# Mutations in a minibinder against a DUF6950 domain-containing protein

The target is a DUF6950 domain-containing protein from Pseudomonadota.

Target sequence: MACAVTPDRVMAEVERVMSRPFEWGPRDCCSAACDVFAALWGFDPMARFRGYRGARDALRLMADGGGLPKLCAQVSRETGLIEGHAPGGFGLTAIEGLPSLLICITPGTWAGKTLRGFALVRSADKGWCLAQTASDLDRPSGLCRPA

Starting binder sequence: MFDYDIFQVAPDTLVVLASERSYRRLARLLRRGMYVVVELDDDRYLARVVSMAGVAIWLNARRLRDGEEPNPPFTLLSPASRRRARRRR

Here is the predicted structure of the unmutated complex.
């Protein structure tokens, strides 16, 4: 059975999770993306960081960790993710000057949390996706396709 | 006088997070596209305001090299730098 993580399923989770108003902590760019990720894959890449509240604590966590790019790389190593673009993976880019965590709908289309919903963007500077134990881990471009 | 902190959230991204009162004062002085110098810890940055919303000011920044002296209208100092400036070293 492919519990398939398809672009349509990712988009449905994005709409469900990211439709509520932005709130530092429960629904910021990082926590919203990771909520989608967790709904798709069953584990939360930012689990050890949860529980903060407000912009100050969120920004302090990012700064103390050496910035969001370094944190993403560290989390990916800790959780066995690989670099790549695939539906349901997470990624990093700047949206209107803010480094933002994104969730991949399909390569070339990413969702990021905004104040009232989400925005779609065409690229991410870096992406990470699940290291599959199946044969499609041999794919070089980071596209993880459901069967 | 101003109540704000400065965070580096990426190598090229700084965030000024202010109290509501300080944000309103900063928003009367700053606007999108404006350049400022930022002092954070031991480093100086030339930064451009890219977003102002929700008591936060987001800046795209590059570290200044020794001897660079850009001339923007404002310098933003971290809390530690403000304390040093008040003591008049």
């Amino acid at each position: 059975m492919a519990c398939a993580v398809t672009p349509d399923r990712v988009m449905a989770e994005v709409e469900r999770v990211m439709s509520r108003p932005f709130e530092w902590g429960p629904r910021d760019c990082c926590s919203a993306a990771c909520d989608v990720f967790a709904a798709l894959w069953g584990f939360d890449p930012m689990a050890r960081f949860r529980g903060y509240r407000g912009a100050r604590d969120a920004l302090r966590l990012m700064a103390d960790g050496g910035g969001l790019p370094k944190l993403c790389a560290q989390v990916s190593r800790e959780t066995g993710l690989i670099e790549g673009h695939a539906p349901g993976g997470f990624g990093l880019t700047a949206i209107e000057g803010l480094p933002s965590l994104l969730i991949c709908i399909t390569p070339g289309t990413w969702a990021g949390k905004t104040l009232r919903g989400f925005a779609l963007v065409r690229s991410a500077d870096k992406g990470w996706c699940l290291a599959q134990t199946a044969s499609d881990l041999d794919r070089p471009s980071g596209l993880c396709r459901p069967a | 006088m101003f109540d704000y902190d400065i965070f580096q959230v990426a190598p090229d991204t700084l965030v000024v997070l202010a109290s509501e009162r300080s944000y309103r004062r900063l928003a009367r002085l700053l606007r999108r596209g404006m350049y400022v110098v930022v002092e954070l810890d031991d480093d100086r940055y030339l930064a451009r305001v890219v977003s102002m919303a929700g008591v936060a000011i987001w800046l795209n920044a590059r570290r200044l090299r020794d001897g660079e002296e850009p001339n923007p209208p404002f310098t933003l100092l971290s809390p530690a730098s403000r304390r040093r400036a008040r003591r008049r070293r």

All structures and binding outcomes here are computed, and none has been checked by experiment.

## Histidine in place of Gln8, serine in place of Ala10

Do these mutations in the binder's first strand do anything to binding at all?

Prediction: Yes, they weaken it greatly. In the starting design, Gln8 grazes target Ala63 and Ala10 rests against target Pro69, whereas the mutant has no reliable placement on the target. A polar serine may suit the proline ring poorly, though histidine could also be responsible. The starting sequence remains the working design.

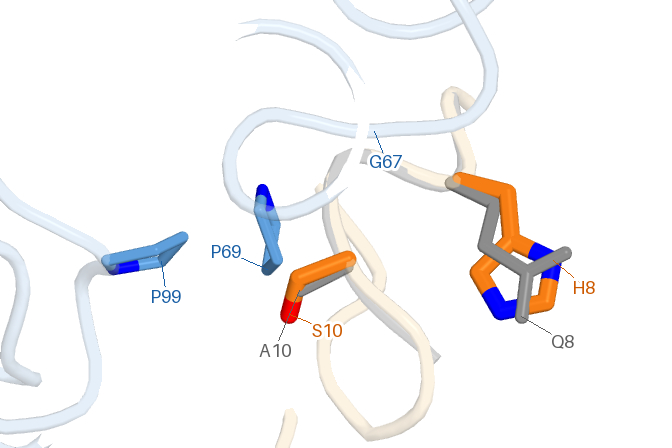
Ser10 and His8 overlaid on the earlier pose near target Gly67, Pro69 and Pro99, with old side chains gray, new ones orange and target residues blue. These views use one predicted model apiece and draw its polar contacts as dashes; the text goes by what most predictions agree on, which may be fewer bonds.

## Serine in place of Ala10, proline in place of Arg62

Does this pair leave the binder's affinity intact?

Prediction: No, affinity drops sharply. Ala10 normally meets target Pro69, and Arg62 has no lasting target contact. The mutant cannot be positioned with confidence. Serine is again a suspect, but proline lacks a backbone NH and could disrupt the binder's fifth strand. Neither mutation is kept.

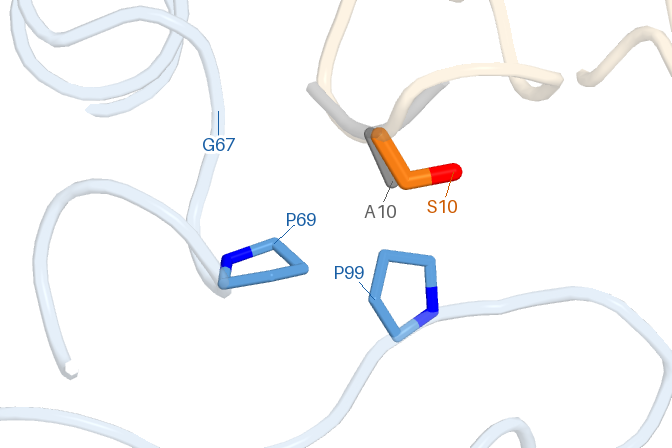
Serine in place of Ala10, with target Gly67, Pro69 and Pro99.

## Glycine in place of Met1, proline in place of Leu77

Is this mutant predicted to bind better than the working design?

Prediction: Yes, it is better. Both positions lie in binder loops, and neither steadily touches the target before or after, so the contacts do not explain the gain. Gly1 and Pro77 join the working design.

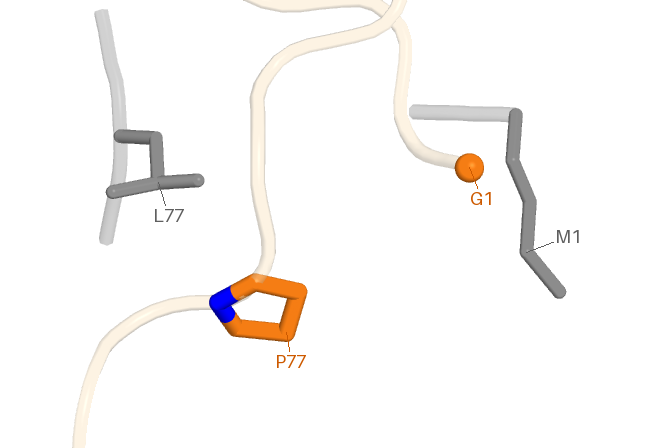
Glycine in place of Met1 and proline in place of Leu77, with no target residue near enough to draw.

## Leucine in place of Phe2, histidine in place of Val37

Claim: this mutant and the working design bind about equally. True or false?

Prediction: False; the mutant binds worse. Binder position 2 is in a loop and position 37 in the third strand. Neither holds a target contact with either side chain, leaving the loss unexplained by the interface. Both mutations are dropped.

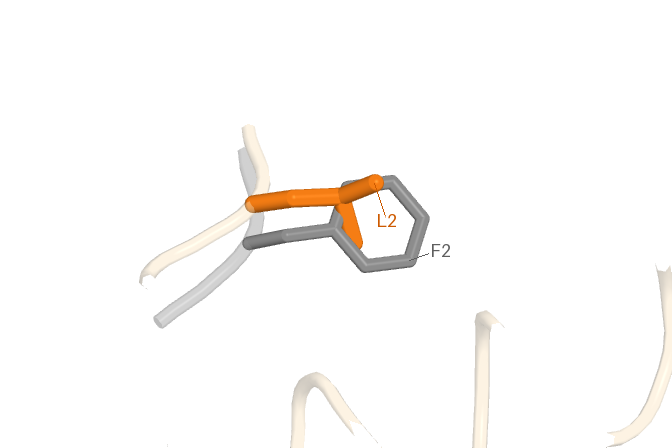
Leucine in place of Phe2, with no target residue within drawing range.

## Tyrosine in place of Asp5, asparagine in place of Val50

What happens to affinity when these mutations enter the binder?

Prediction: Affinity falls steeply. Asp5, on the first strand, forms a salt bridge with target Arg56, while Val50, on the fourth, brushes target Glu96, Gly97 and Leu98. No dependable pose emerges for the mutant. Uncharged tyrosine cannot replace the salt bridge, which plausibly contributes. The working design stands.

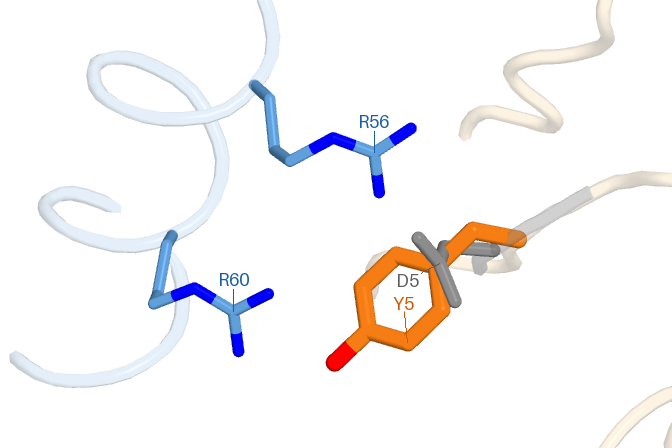
Tyrosine in place of Asp5, overlaid on the earlier pose beside target Arg56 and Arg60.

## Glutamate in place of Asp5 and of Ala56

Does this mutant represent an improvement in binding?

Prediction: Yes, a large one. Where Asp5 pairs with target Arg56, Glu5 forms salt bridges with target Arg56 and Arg60, probably because its extra methylene carries the charge farther. On the fifth strand, binder Ala56 has no steady partner, but Glu56 hydrogen bonds to target Trp24. Binder Asn60 also gains a hydrogen bond to the backbone of target Gly97. The benefit cannot be divided between the glutamates, and both enter the working design.

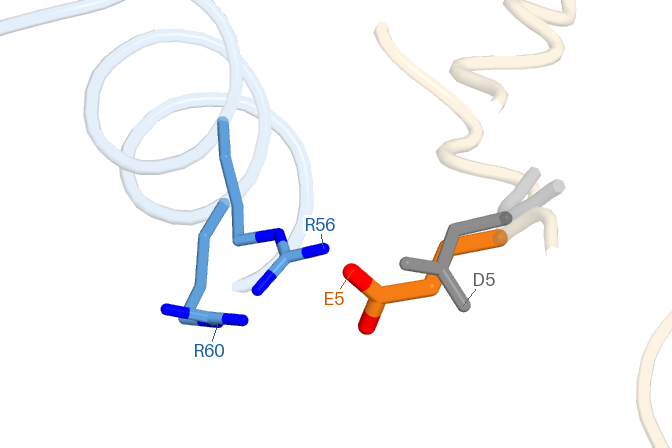
Glutamate in place of Asp5, with target Arg56 and Arg60.

## Leucine in place of Val15, glutamate in place of Leu17

Do these second-strand mutations affect binding at all?

Prediction: Yes, they weaken it severely. Val15 lies against target Leu59, and Leu17 against target Ala55, Arg56 and Leu59. The mutant has no convincing bound arrangement. Despite the nearby arginine, glutamate may be costly to bury on this helical patch, and the larger Leu15 may crowd it. Neither is retained.

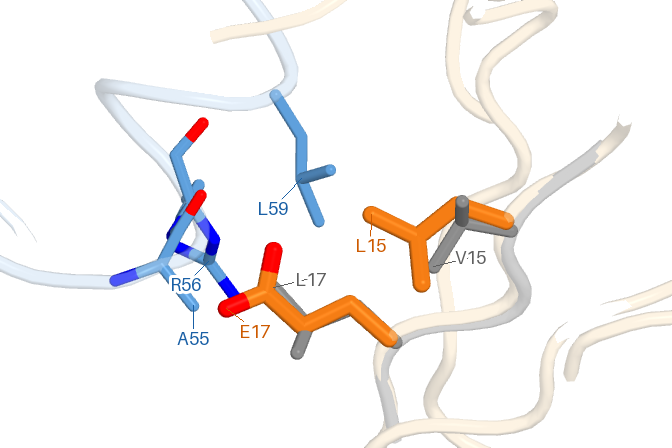
Glu17 and Leu15 overlaid on the earlier pose, with target Ala55, Arg56 and Leu59.

## Isoleucine in place of Val9, threonine in place of Val50

Is the binder's affinity intact after these mutations?

Prediction: Yes, it is about the same. Ile9 preserves valine's contact with target Met62 and its backbone hydrogen bond to target Leu68, and also reaches target Leu59 and Pro99. Thr50 trades valine's packing against target Leu98 for a hydrogen bond to the backbone of target Gly97. However, binder Asn60 loses its own bond to that glycine, and binder Trp58 parts from target Trp24 and Leu59. Gains and losses appear to cancel, and the working design keeps both valines.

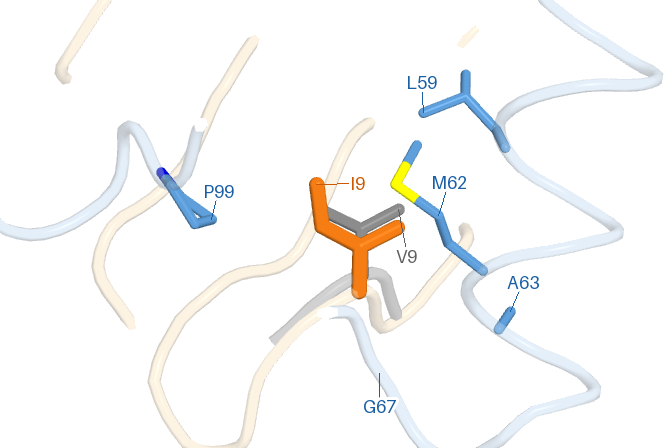
Isoleucine in place of Val9, with target Leu59, Met62, Ala63, Gly67 and Pro99.

## Tryptophan in place of Phe7, glutamine in place of Leu17

Is this mutant expected to be the better binder?

Prediction: No, it is far worse. Phe7, on the first strand, covers target Leu59, Arg60 and Ala63, along the same helix that binder Leu17 meets. The mutant's position on the target is uncertain. Tryptophan may be too bulky here, or glutamine too polar to stand in for leucine. The working design is unchanged.

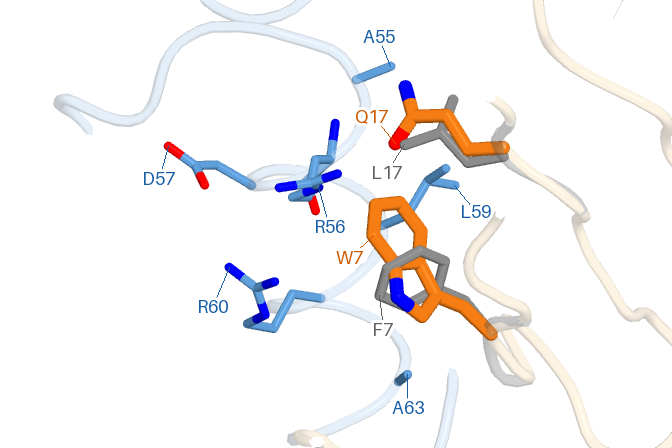
Trp7 and Gln17 overlaid on the earlier pose, with target Ala55, Arg56, Leu59, Arg60 and Ala63.

## Phenylalanine in place of Val9, serine in place of Ala10

Claim: this mutant binds about as well as the working design. True or false?

Prediction: False; it binds much worse. Phe9 retains the contact with target Met62 and the backbone bond to target Leu68, adding packing against target Leu59, Leu68 and Pro99. Ala10 touches target Pro69 and Pro99, but Ser10 keeps only Pro69. Extra contacts evidently need not help: the ring may crowd the site, or serine, now a recurring suspect, may outweigh any gain. Both are discarded.

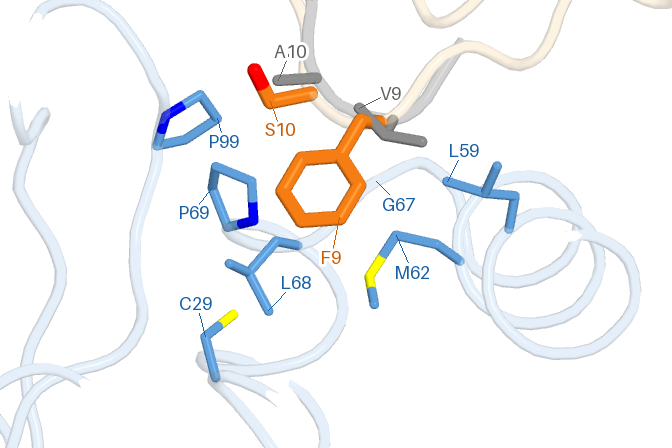
Phe9 and Ser10, with target residues including Leu59, Met62, Leu68, Pro69 and Pro99.

## Isoleucine in place of Glu5, methionine in place of Gln8

What becomes of affinity with these first-strand mutations?

Prediction: It falls a long way. Glu5 pairs with target Arg56 and Arg60, while Gln8 only skims target Met62, Ala63 and Gly67. The mutant yields no trustworthy pose. Losing the negative charge seems the likelier cause, although methionine's effect is not isolated. Neither mutation carries forward.

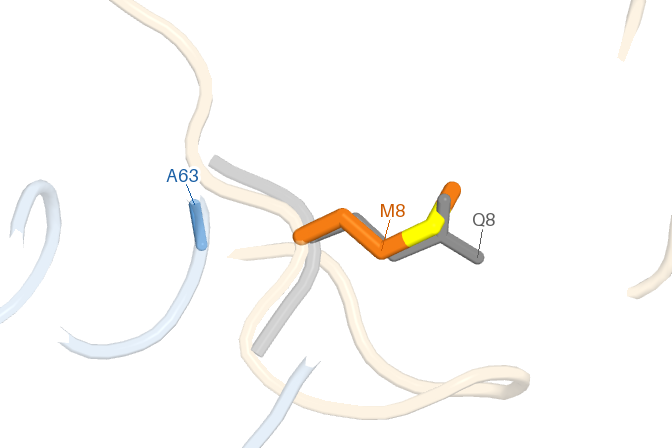
Methionine in place of Gln8, overlaid on the earlier pose near target Ala63.

## Tyrosine in place of Glu5, isoleucine in place of Val9

Does this pair improve binding to the target?

Prediction: No, it is a major regression. Glu5 bridges to the target arginines and Val9 sits against target Met62, but the mutant cannot be reliably placed. Since Ile9 is tolerated alongside Thr50, suspicion falls on the exchange of a carboxylate for a neutral ring. The working design stays.

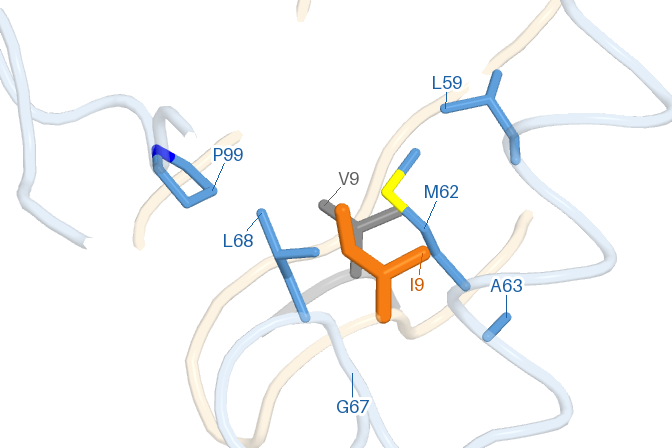
Isoleucine in place of Val9, overlaid on the earlier pose near target Leu59, Met62, Leu68 and Pro99.

## Leucine in place of Thr13, asparagine in place of Val50

Do these mutations make any difference to binding?

Prediction: Yes, they weaken it greatly. On the second strand, Leu13 touches target Pro99 as threonine does, while Asn50 meets target Gly97 instead of valine's partner, Leu98. Binder Glu5 gains packing against target Arg56, but binder Phe7 leaves target Ala63, binder Trp58 leaves target Trp24, and binder Val9 loses its backbone bond to target Leu68. Such scattered losses suggest a poorer fit across the interface. Neither mutation is adopted.

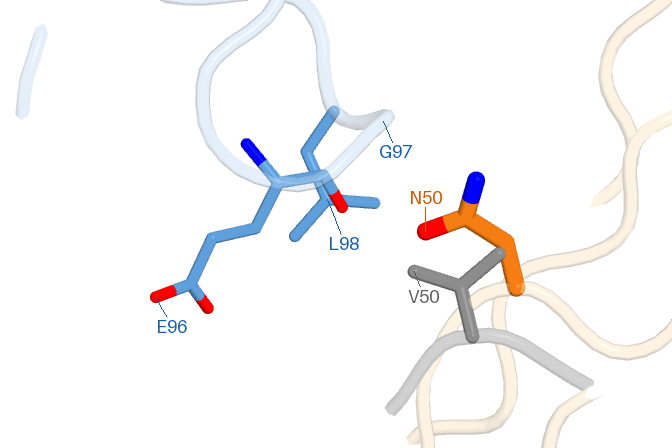
Asparagine in place of Val50, with target Glu96, Gly97 and Leu98.

## Alanine in place of Glu5, methionine in place of Ser51

Do these mutations leave affinity intact?

Prediction: No, it drops heavily. Alanine cannot reproduce the salt bridges from Glu5 to target Arg56 and Arg60. Methionine adds bulk on the fourth strand, where Ser51 lightly touches target Leu98. The mutant lacks a well-defined pose, consistent with a need for the acid, though crowding may contribute. Both are set aside.

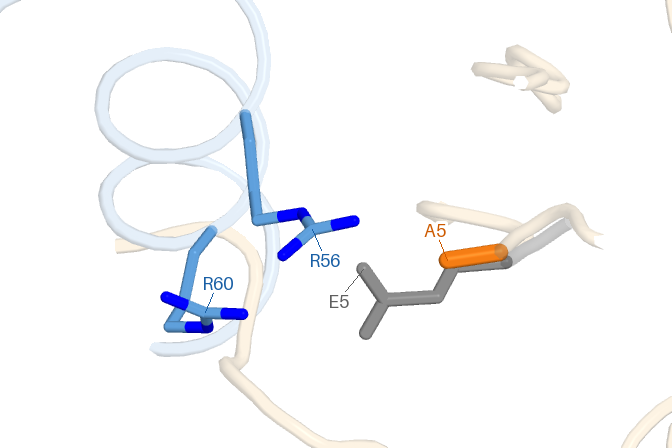
Alanine in place of Glu5, overlaid on the earlier pose beside target Arg56 and Arg60.

## Valine in place of Glu5 and of Ala10

Is this mutant predicted to be the better binder?

Prediction: No, it is much worse. The binder adopts a different pose. Val5 has no steady contact to replace the salt bridges, and Val10 lies against target Gly112 and Val121 rather than alanine's partners, Pro69 and Pro99. Lost charge, added bulk or both may disfavor the original site. The working design is retained.

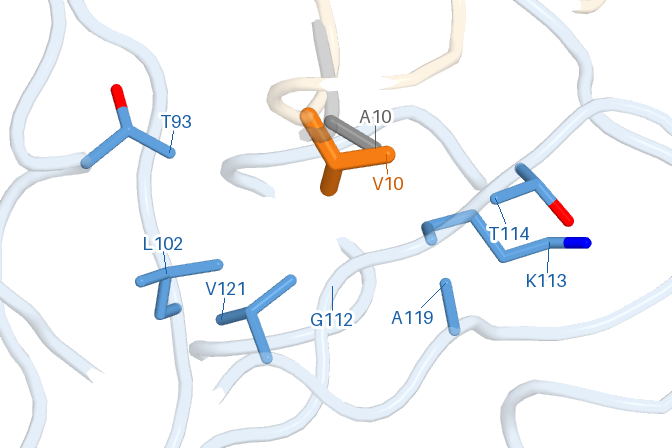
Valine in place of Ala10, with the old binder overlaid on the new pose near target residues including Gly112 and Val121.

## Alanine in place of Glu5, methionine in place of Leu17

Claim: this mutant and the working design bind about equally. True or false?

Prediction: False; the mutant binds far worse. Glu5 and Leu17 both engage target Arg56, with the acid also reaching target Arg60 and the leucine target Ala55 and Leu59. No credible placement is found for the mutant. Methionine is still hydrophobic, so the missing charge is the simpler explanation, though Met17 is not cleared. Neither is kept.

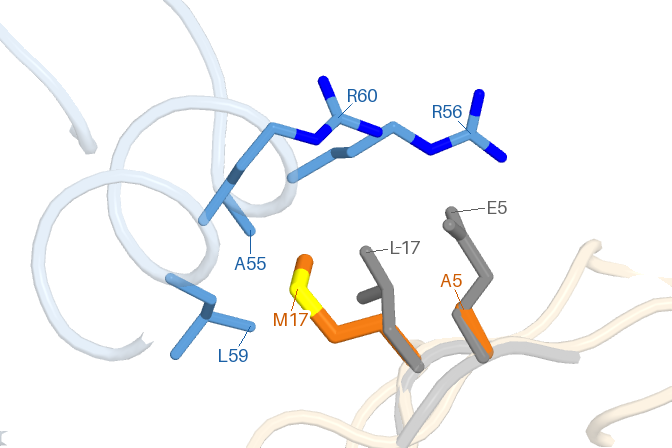
Met17 and Ala5 overlaid on the earlier pose, with target Ala55, Arg56, Leu59 and Arg60.

## The resulting design and what the target wants

The best design overall has glycine in place of Met1, glutamate in place of Asp5 and of Ala56, and proline in place of Leu77. It is predicted to bind far better than the start, with a confidently modelled interface.

Final binder sequence: GFDYEIFQVAPDTLVVLASERSYRRLARLLRRGMYVVVELDDDRYLARVVSMAGVEIWLNARRLRDGEEPNPPFTLPSPASRRRARRRR

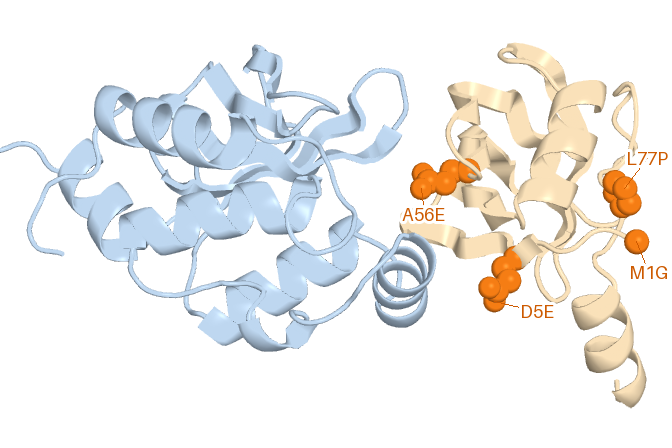
The whole final complex, with the target pale blue, the binder pale orange and side chains that differ from the start as orange spheres.

The predictions favor an acid at binder position 5, preferably glutamate, facing target Arg56 and Arg60. Beside it, they favor hydrophobic Phe7, Val15 and Leu17 covering the target helix around Leu59. Binder position 9 suits a branched aliphatic residue that meets target Met62 while its backbone bonds to target Leu68. Small binder Ala10, supported by Pro11 and Thr13, fits the surface formed by target Pro69 and Pro99.

On the binder's fourth and fifth strands, the favored arrangement has Val50 against target Leu98 and aromatic Trp58 against target Trp24, Leu59 and Leu98. Polar binder Glu56 and Asn60 supply hydrogen bonds to target Trp24 and Gly97, respectively.

Because every mutation comes with a partner, preferences at single positions are inferences. The clearest thing to avoid is an uncharged residue at binder position 5. The predictions also disfavor binders carrying serine or valine at 10, asparagine at 50, polar residues at 17, proline at 62, or larger aromatic side chains at 7 and 9.